# Fitting a nanobody to a helix and a glycine-rich loop on an HTH cro/C1-type protein

A binder at this site had to cope with very different surfaces side by side. A helix exposed a proline, a tryptophan, an arginine and a histidine, mixing nonpolar ring faces with polar and charged groups. It then ran into a string of glycines with only backbone to offer. The target was an HTH cro/C1-type domain-containing protein, and the binder was a 122-residue nanobody.

Target sequence: MMNIIIQRAIDIAGSQKKLADLCGVAQPTVWRWLHGGGIDARYVMKIVSATNGKLKPADIRPDLAQLLEANNTVA

Starting nanobody: QVQLQESGGGLVQAGGSLRLSCAASGNTSSIRYTGWYRQAPGKERELVAGISRGGSTFYADSVKGRFTISRDNAKNTVYLQMNSLKPEDTAVYYCAVGVRRPDNPYEGDDYWGQGTQVTVSS

Predicted starting complex, target first:
């Protein structure tokens, strides 16, 4: 079961390696994200930045979106 | 909870072959991917090959064309066929699985085997 949102992040960044470099992780970490590994909350905003904001926190971790956006606005 | 048992390590001359096995037991239906990692003395553990539940594979550049990962679902076992072995492949090899957490598909846990030594002599 492939993570469609991570595949989209990979497509925007150009490759798994490029996404990994932009997020400060090794390429195997992106491979694990793509194939159902958990995405640690600390990388959600790095993925957002790596996609130039084309993906939002809620796209990547919908379960944490409110918490990840709390530093801007308390909901 | 998943338990893993590695086997198949040993001593082999350069150019030789070994086949590692990783047998999984427990809640194996929750496994999303299986990986073979290796750690040489003084080095960080690295993923050398992985296979997802859907059959997608990953290989580190250093092993592409020499190592093959495969899975036997009936036995809940993942294999790493290692051909054309080199002294730099010497390491402890670990099997690990990523599993799905109940109630939260965005979180995952990893379970690790105890490791098996592979030594490639020149």
């Amino acid at each position: 079961m492939m993570n469609i949102i991570i595949q989209r992040a990979i497509d925007i960044a150009g490759s798994q390696k490029k996404l990994a470099d932009l997020c400060g992780v090794a390429q195997p970490t992106v491979w694990r994200w793509l194939h159902g590994g958990g995405i640690d909350a600390r990388y959600v905003m790095k993925i957002v930045s790596a996609t130039n904001g084309k993906l939002k926190p809620a796209d990547i971790r919908p379960d944490l979106a409110q918490l990840l956006e709390a530093n801007n606005t308390v909901a | 909870q998943v338990q893993l048992q590695e086997s198949g390590g040993g001593l082999v001359q350069a150019g030789g072959s070994l086949r590692l096995s990783c047998a999984a037991s427990g809640n194996t239906s929750s496994i999303r991917y299986t990986g073979w990692y290796r750690q040489a003395p003084g080095k960080e553990r690295e993923l050398v090959a992985g296979i997802s539940r859907g059959g997608s594979t990953f290989y580190a550049d250093s092993v592409k064309g020499r190592f093959t990962i495969s899975r036997d679902n009936a036995k809940n076992t993942v294999y790493l066929q290692m051909n054309s072995l080199k002294p730099e492949d010497t390491a402890v090899y670990y099997c690990a699985v990523g599993v799905r957490r109940p109630d939260n598909p965005y979180e995952g846990d990893d379970y690790w085997g105890q490791g098996t030594q592979v030594t490639v002599s020149s």

Numbering runs sequentially along each chain, without an antibody scheme. All structures were modeled, so every statement about binding is a prediction rather than a measurement.

In the starting model, the binder's CDR1 residues R32 and Y33 covered the target's helix end and glycine loop. CDR2 and framework L47 lay along the helix, and framework Y37 hydrogen-bonded to the target's R32. CDR3 reached a separate patch, target R61, P62 and D63. Each round modified the best design so far.

## Round 1: F58Y

F58Y, in CDR2, was predicted to leave binding about the same. The binder's phenylalanine had rested against target P28 and W31, and tyrosine kept that arrangement while also reaching Q27. The hydroxyl apparently fitted without adding much, and the starting design stayed in place.

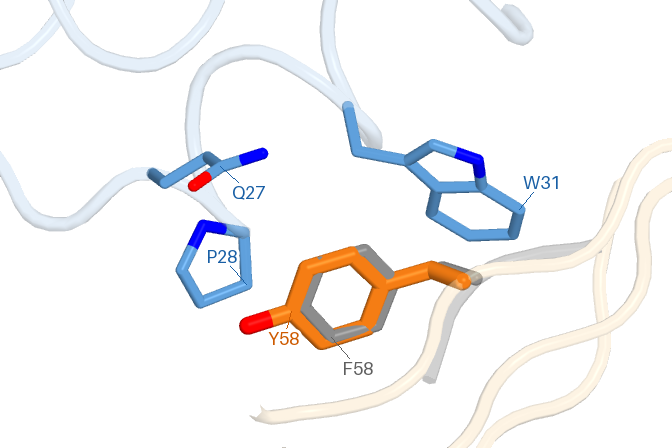
F58Y beside target Q27, P28 and W31, with the old side chain in gray, the new one in orange and target residues in blue. These views use one predicted model apiece and draw its polar contacts as dashes; the description keeps to bonds found in a majority of the models.

## Round 2: R32K/Y106V

Pairing R32K in CDR1 with Y106V in CDR3 was predicted to impair binding severely. The binder's R32 had leaned on target G36, and Y106 had spread across target R61, P62 and D63. The variant could not be placed reliably on the target. Lysine keeps the charge but lacks arginine's flat tip, while valine gives up a whole ring. Either could have mattered, and neither was kept.

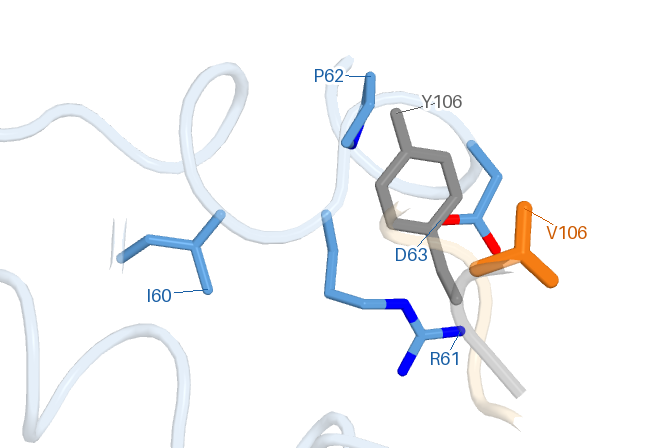
Y106V with target I60, R61, P62 and D63.

## Round 3: Y33F

The CDR1 replacement Y33F underperformed in silico. Phenylalanine touched target W31, R32 and G37 just as tyrosine had, so the contacts did not explain the drop. The hydroxyl may have suited the polar surroundings at the helix end. Y33 stayed.

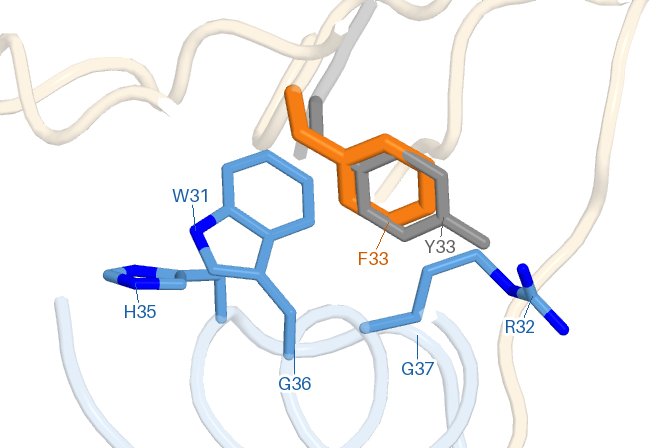
Y33F among target W31, R32, H35, G36 and G37.

## Round 4: G108K

With G108K in CDR3, predicted binding was essentially unchanged. The binder's glycine had only grazed target G38, whereas lysine settled against G37. There seemed to be room for a side chain, but this long, charged one brought no net benefit and was not adopted.

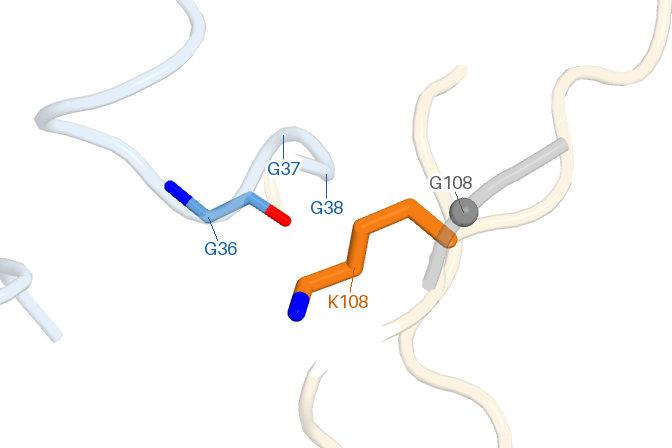
G108K next to target G36, G37 and G38.

## Round 5: E107D

Shortening a CDR3 acid through E107D was predicted to diminish binding. The binder's glutamate had formed a salt bridge with target R61 while sitting near the like charge of target D63. Aspartate kept both the attraction and the repulsion. The lost methylene may have cost some reach or nonpolar surface, and E107 remained.

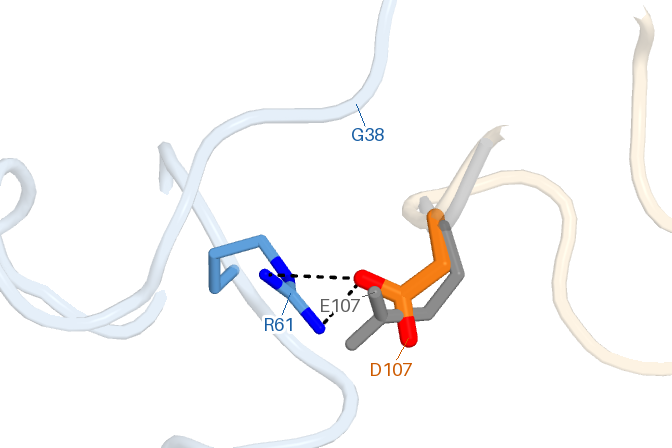
E107D with target G38 and R61.

## Round 6: E107G

E107G underperformed the starting design by a wide margin in silico. Removing the side chain removed the group that had paired with target R61, and the model no longer settled on a convincing complex. Glycine also loosens a backbone, so lost bulk and a floppier CDR3 were as plausible a cause as lost charge. It was discarded.

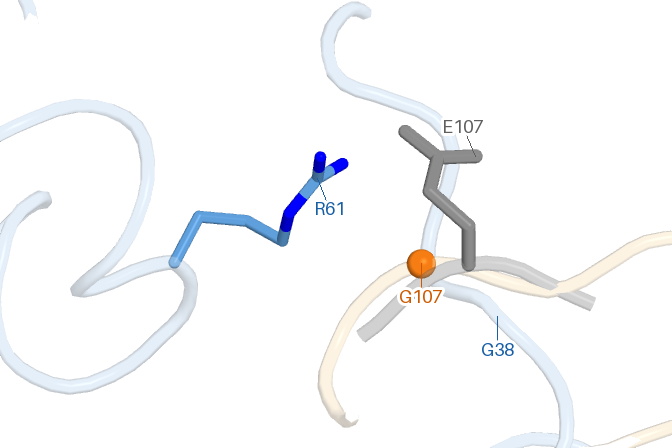
E107G with target G38 and R61.

## Round 7: S52N

In CDR2, S52N was predicted to diminish binding sharply and was dropped. The binder's small serine had tucked against target W31 and H35, but with asparagine no dependable binding arrangement emerged. A larger amide probably did not fit so close to those rings.

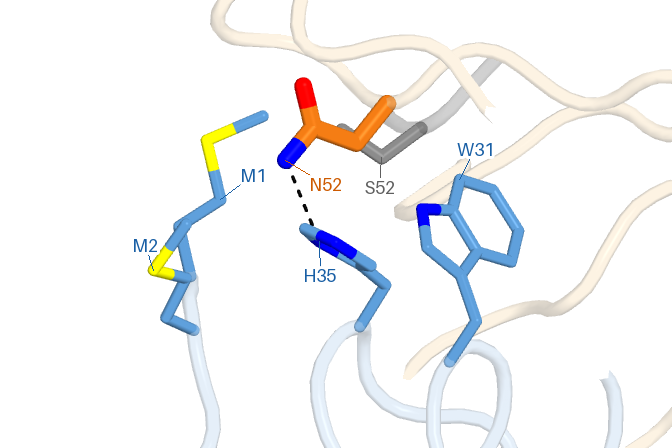
S52N with target M1, M2, W31 and H35.

## Round 8: F58Q

Predicted binding was heavily impaired by F58Q. The binder's phenylalanine had offered a nonpolar face to target P28 and W31, and the glutamine variant had no well-defined position on the target. Covering those rings with a polar amide likely meant shedding water for little return. F58 was retained.

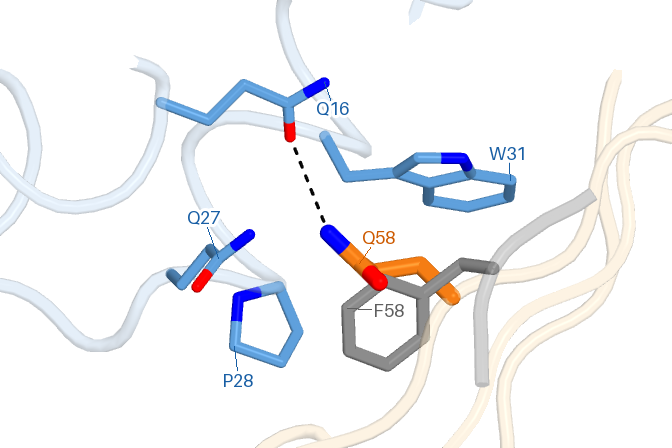
F58Q with target Q16, Q27, P28 and W31.

## Round 9: N104D

The CDR3 replacement N104D underperformed badly in silico. The binder's asparagine had hydrogen-bonded to target D63, and the aspartate variant yielded no trustworthy complex. Aspartate has nearly the same shape but lacks the amide's donor group, and it probably set one negative charge against another. N104 stayed.

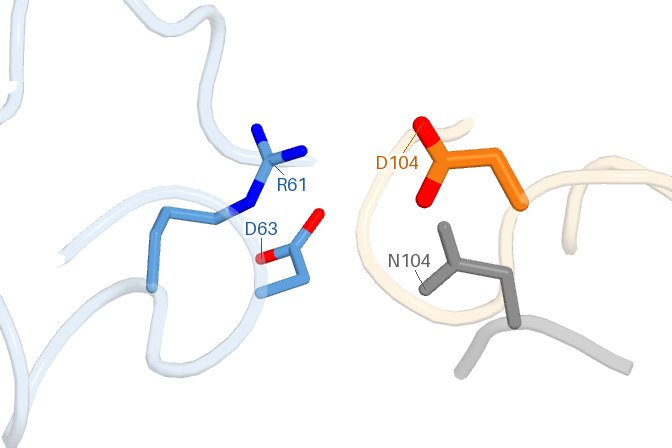
N104D near target R61 and D63.

## Round 10: F58L/Y106H

Together, F58L and Y106H were predicted to impair binding greatly. The binder's F58 had covered target P28 and W31, and Y106 had covered target R61, P62 and D63. With both aromatic side chains exchanged for smaller ones, the placement became uncertain. The pair was rejected, though the result could not be pinned on leucine or histidine individually.

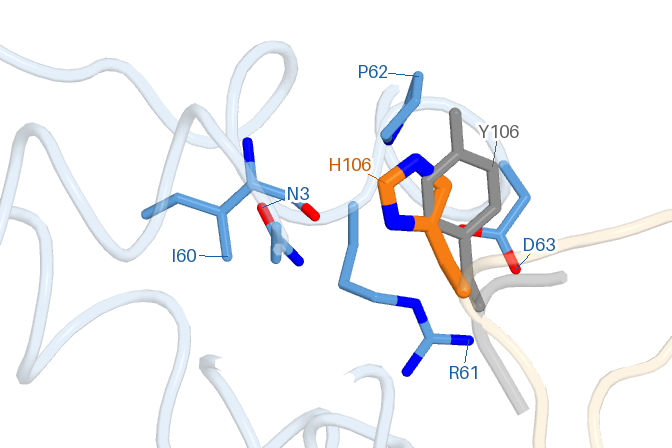
Y106H with target N3, I60, R61, P62 and D63.

## Round 11: T28I/G108A

T28I in CDR1, combined with G108A in CDR3, outperformed the starting design in silico. Binder position 28 had no lasting contact with the target as either threonine or isoleucine. At 108, a faint touch on target G38 gave way to alanine packing against G37.

A methyl group can sit close to bare backbone, and alanine may also have steadied CDR3. However, lysine had reached G37 without a gain, and an indirect effect of I28 could not be excluded. Both replacements were carried forward.

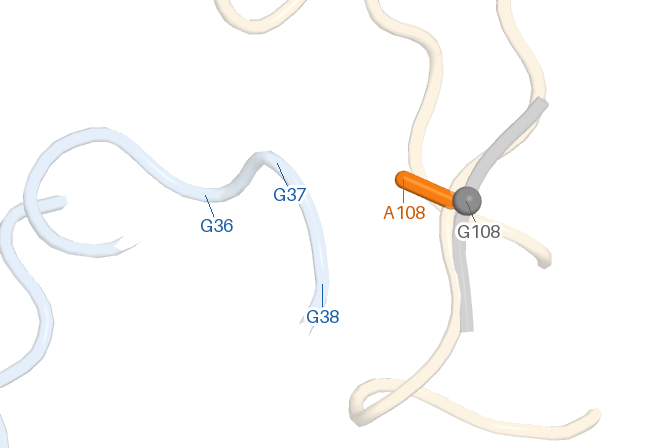
G108A beside target G36, G37 and G38.

## Round 12: N104H

Against the new best design so far, N104H was predicted to diminish binding. The binder's asparagine had hydrogen-bonded to target D63, whereas histidine made no persistent contact. Along with the aspartate result, this suggested that a compact, neutral donor suited the position in this pose. N104 was kept.

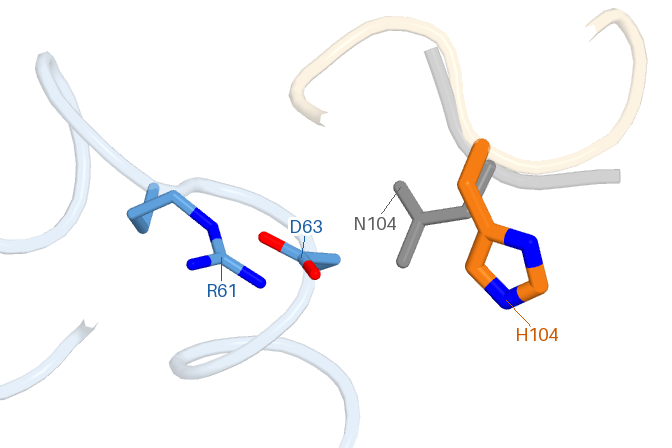
N104H near target R61 and D63.

## Round 13: E107L

E107L was predicted to boost binding and joined the best design so far. The salt bridge to target R61 disappeared, as did the nearby repulsion from target D63. Leucine only brushed target G38 and R61, and the binder's Y106 also lost its packing on R61.

An exposed salt bridge next to a like charge may be worth little overall. Since glycine had fared so poorly, removing the acid was evidently not enough. Leucine plausibly relieved the repulsion while keeping enough bulk to shape the loop.

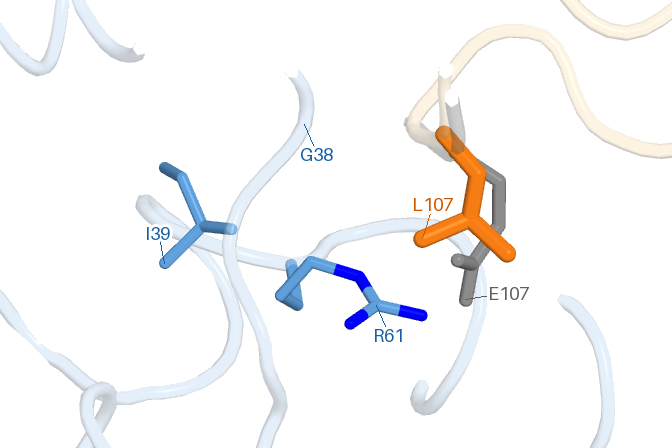
E107L with target G38, I39 and R61.

## Round 14: F58Y

On the updated background, F58Y performed about level with the best design so far in silico. The binder's phenylalanine by then reached target Q27 as well as P28 and W31, and tyrosine met the same residues. The hydroxyl again seemed dispensable and was not adopted.

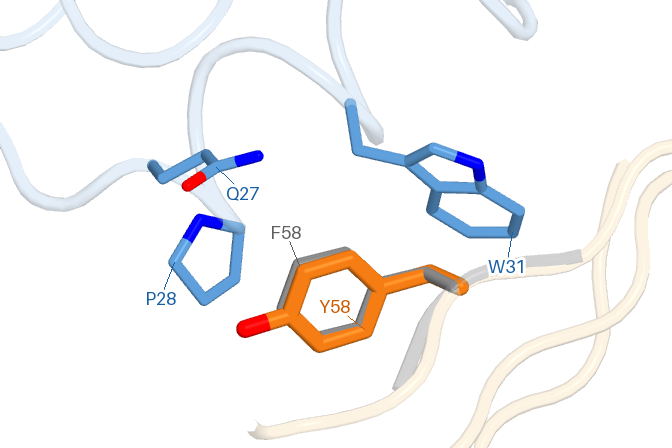
F58Y against target Q27, P28 and W31.

## Round 15: F58V

F58V was predicted to improve binding and was carried forward. Valine gave up target Q27 but still packed against P28 and W31, and the surrounding interface rearranged. The binder's S56 switched its hydrogen bond from target H35 to W31, and Y106 gained contact with target M1. The binder's R32 lost its packing and hydrogen bond at target G36, while A108 formed a backbone-to-backbone hydrogen bond with that glycine.

A compact nonpolar side chain may have let the nanobody seat differently, so an aromatic ring was not required here. The earlier leucine variant did not contradict this, since it had a different background and also carried Y106H.

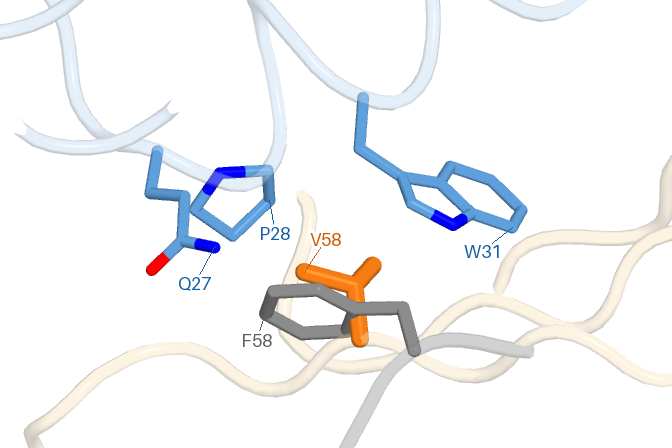
F58V against target Q27, P28 and W31.

## Round 16: Y106W

Y106W made little difference to predicted binding. The binder's tyrosine had been lying against target M1, and tryptophan held that contact while extending to N3. Extra ring area seemed to earn nothing at the likely mobile start of the target chain, so Y106 remained.

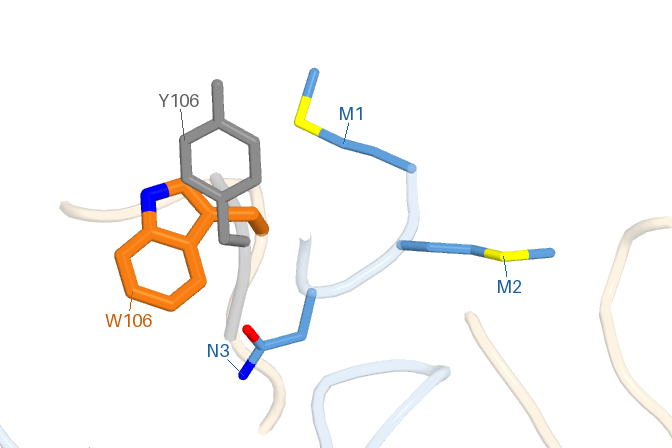
Y106W with target M1, M2 and N3.

## Round 17: L107G

L107G underperformed in silico and was set aside. The binder's leucine had only skimmed target N3 and G36, and glycine skimmed G38, but larger changes occurred elsewhere. The binder's Y106 moved from target M1 back to P62 and D63. The backbone bond from binder A108 to target G36 vanished, along with a salt bridge between binder D110 and target R32. This supported the inference that leucine mainly helped hold CDR3 in position.

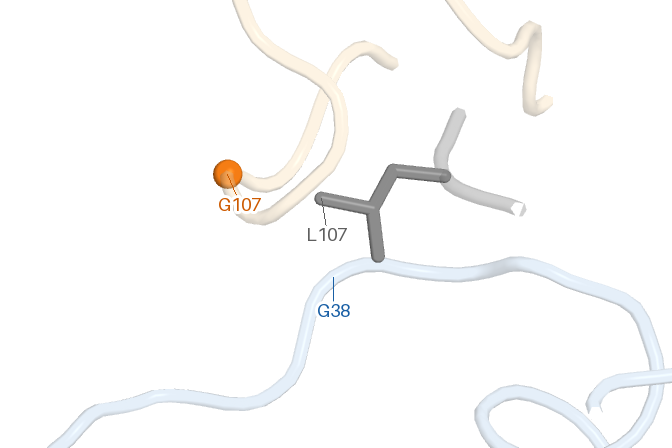
L107G near target G38, with the old binder laid onto the new pose.

## Round 18: Y106F

Y106F neither improved nor impaired predicted binding appreciably. Phenylalanine rested on target M1 as the binder's tyrosine had. With tryptophan also tolerated, this contact appeared to depend little on the hydroxyl or the exact ring. The replacement was not kept.

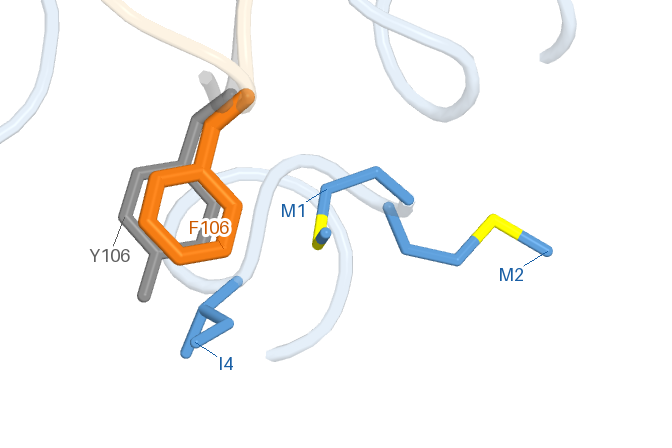
Y106F with target M1, M2 and I4.

## What this target wants from a binder

The best design overall came from round 15 and carried T28I/F58V/E107L/G108A. It far outperformed the starting nanobody in silico, and its interface was modeled with confidence.

Final nanobody: QVQLQESGGGLVQAGGSLRLSCAASGNISSIRYTGWYRQAPGKERELVAGISRGGSTVYADSVKGRFTISRDNAKNTVYLQMNSLKPEDTAVYYCAVGVRRPDNPYLADDYWGQGTQVTVSS

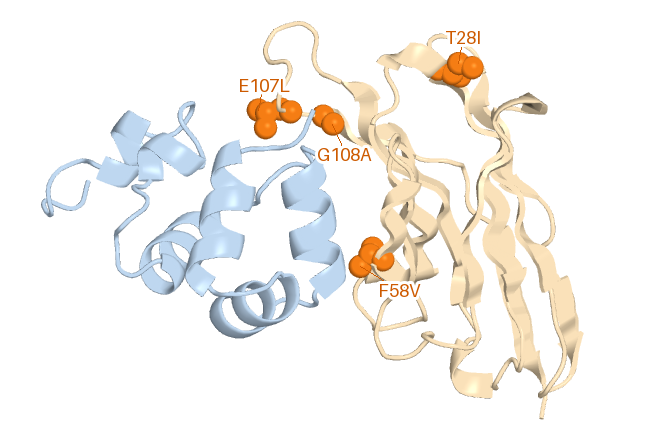
The whole final complex, with the target in pale blue, the binder in pale orange and side chains that differ from the start as orange spheres.

Along the target helix, the predictions favored close nonpolar packing with a few well-placed polar groups. Binder L47 and V58 covered target P28, with V58 also meeting W31. Valine did best at 58, although phenylalanine and tyrosine were workable. A small S52 fitted against target W31 and H35, and S56 hydrogen-bonded to W31. Y33, preferred with its hydroxyl, spanned target W31, R32, H35 and G37.

Beyond the helix, the models favored a CDR3 that paired the backbone of A108 with target G36 and the acid of D110 with target R32. Leucine at 107 appeared to support that arrangement despite barely contacting the target. Target M1 was covered by binder R32, which also hydrogen-bonded to its backbone, and by P105 and Y106. Any of the three large aromatics served at 106. The benefit of A108 was never separated from that of I28.

The predictions argued against glutamine at binder position 58, asparagine at 52, phenylalanine at 33, and glycine or aspartate at 107. While CDR3 faced target D63, they also disfavored aspartate or histidine at 104. The original salt bridge to target R61 was dispensable in the models once leucine took the place of the acid.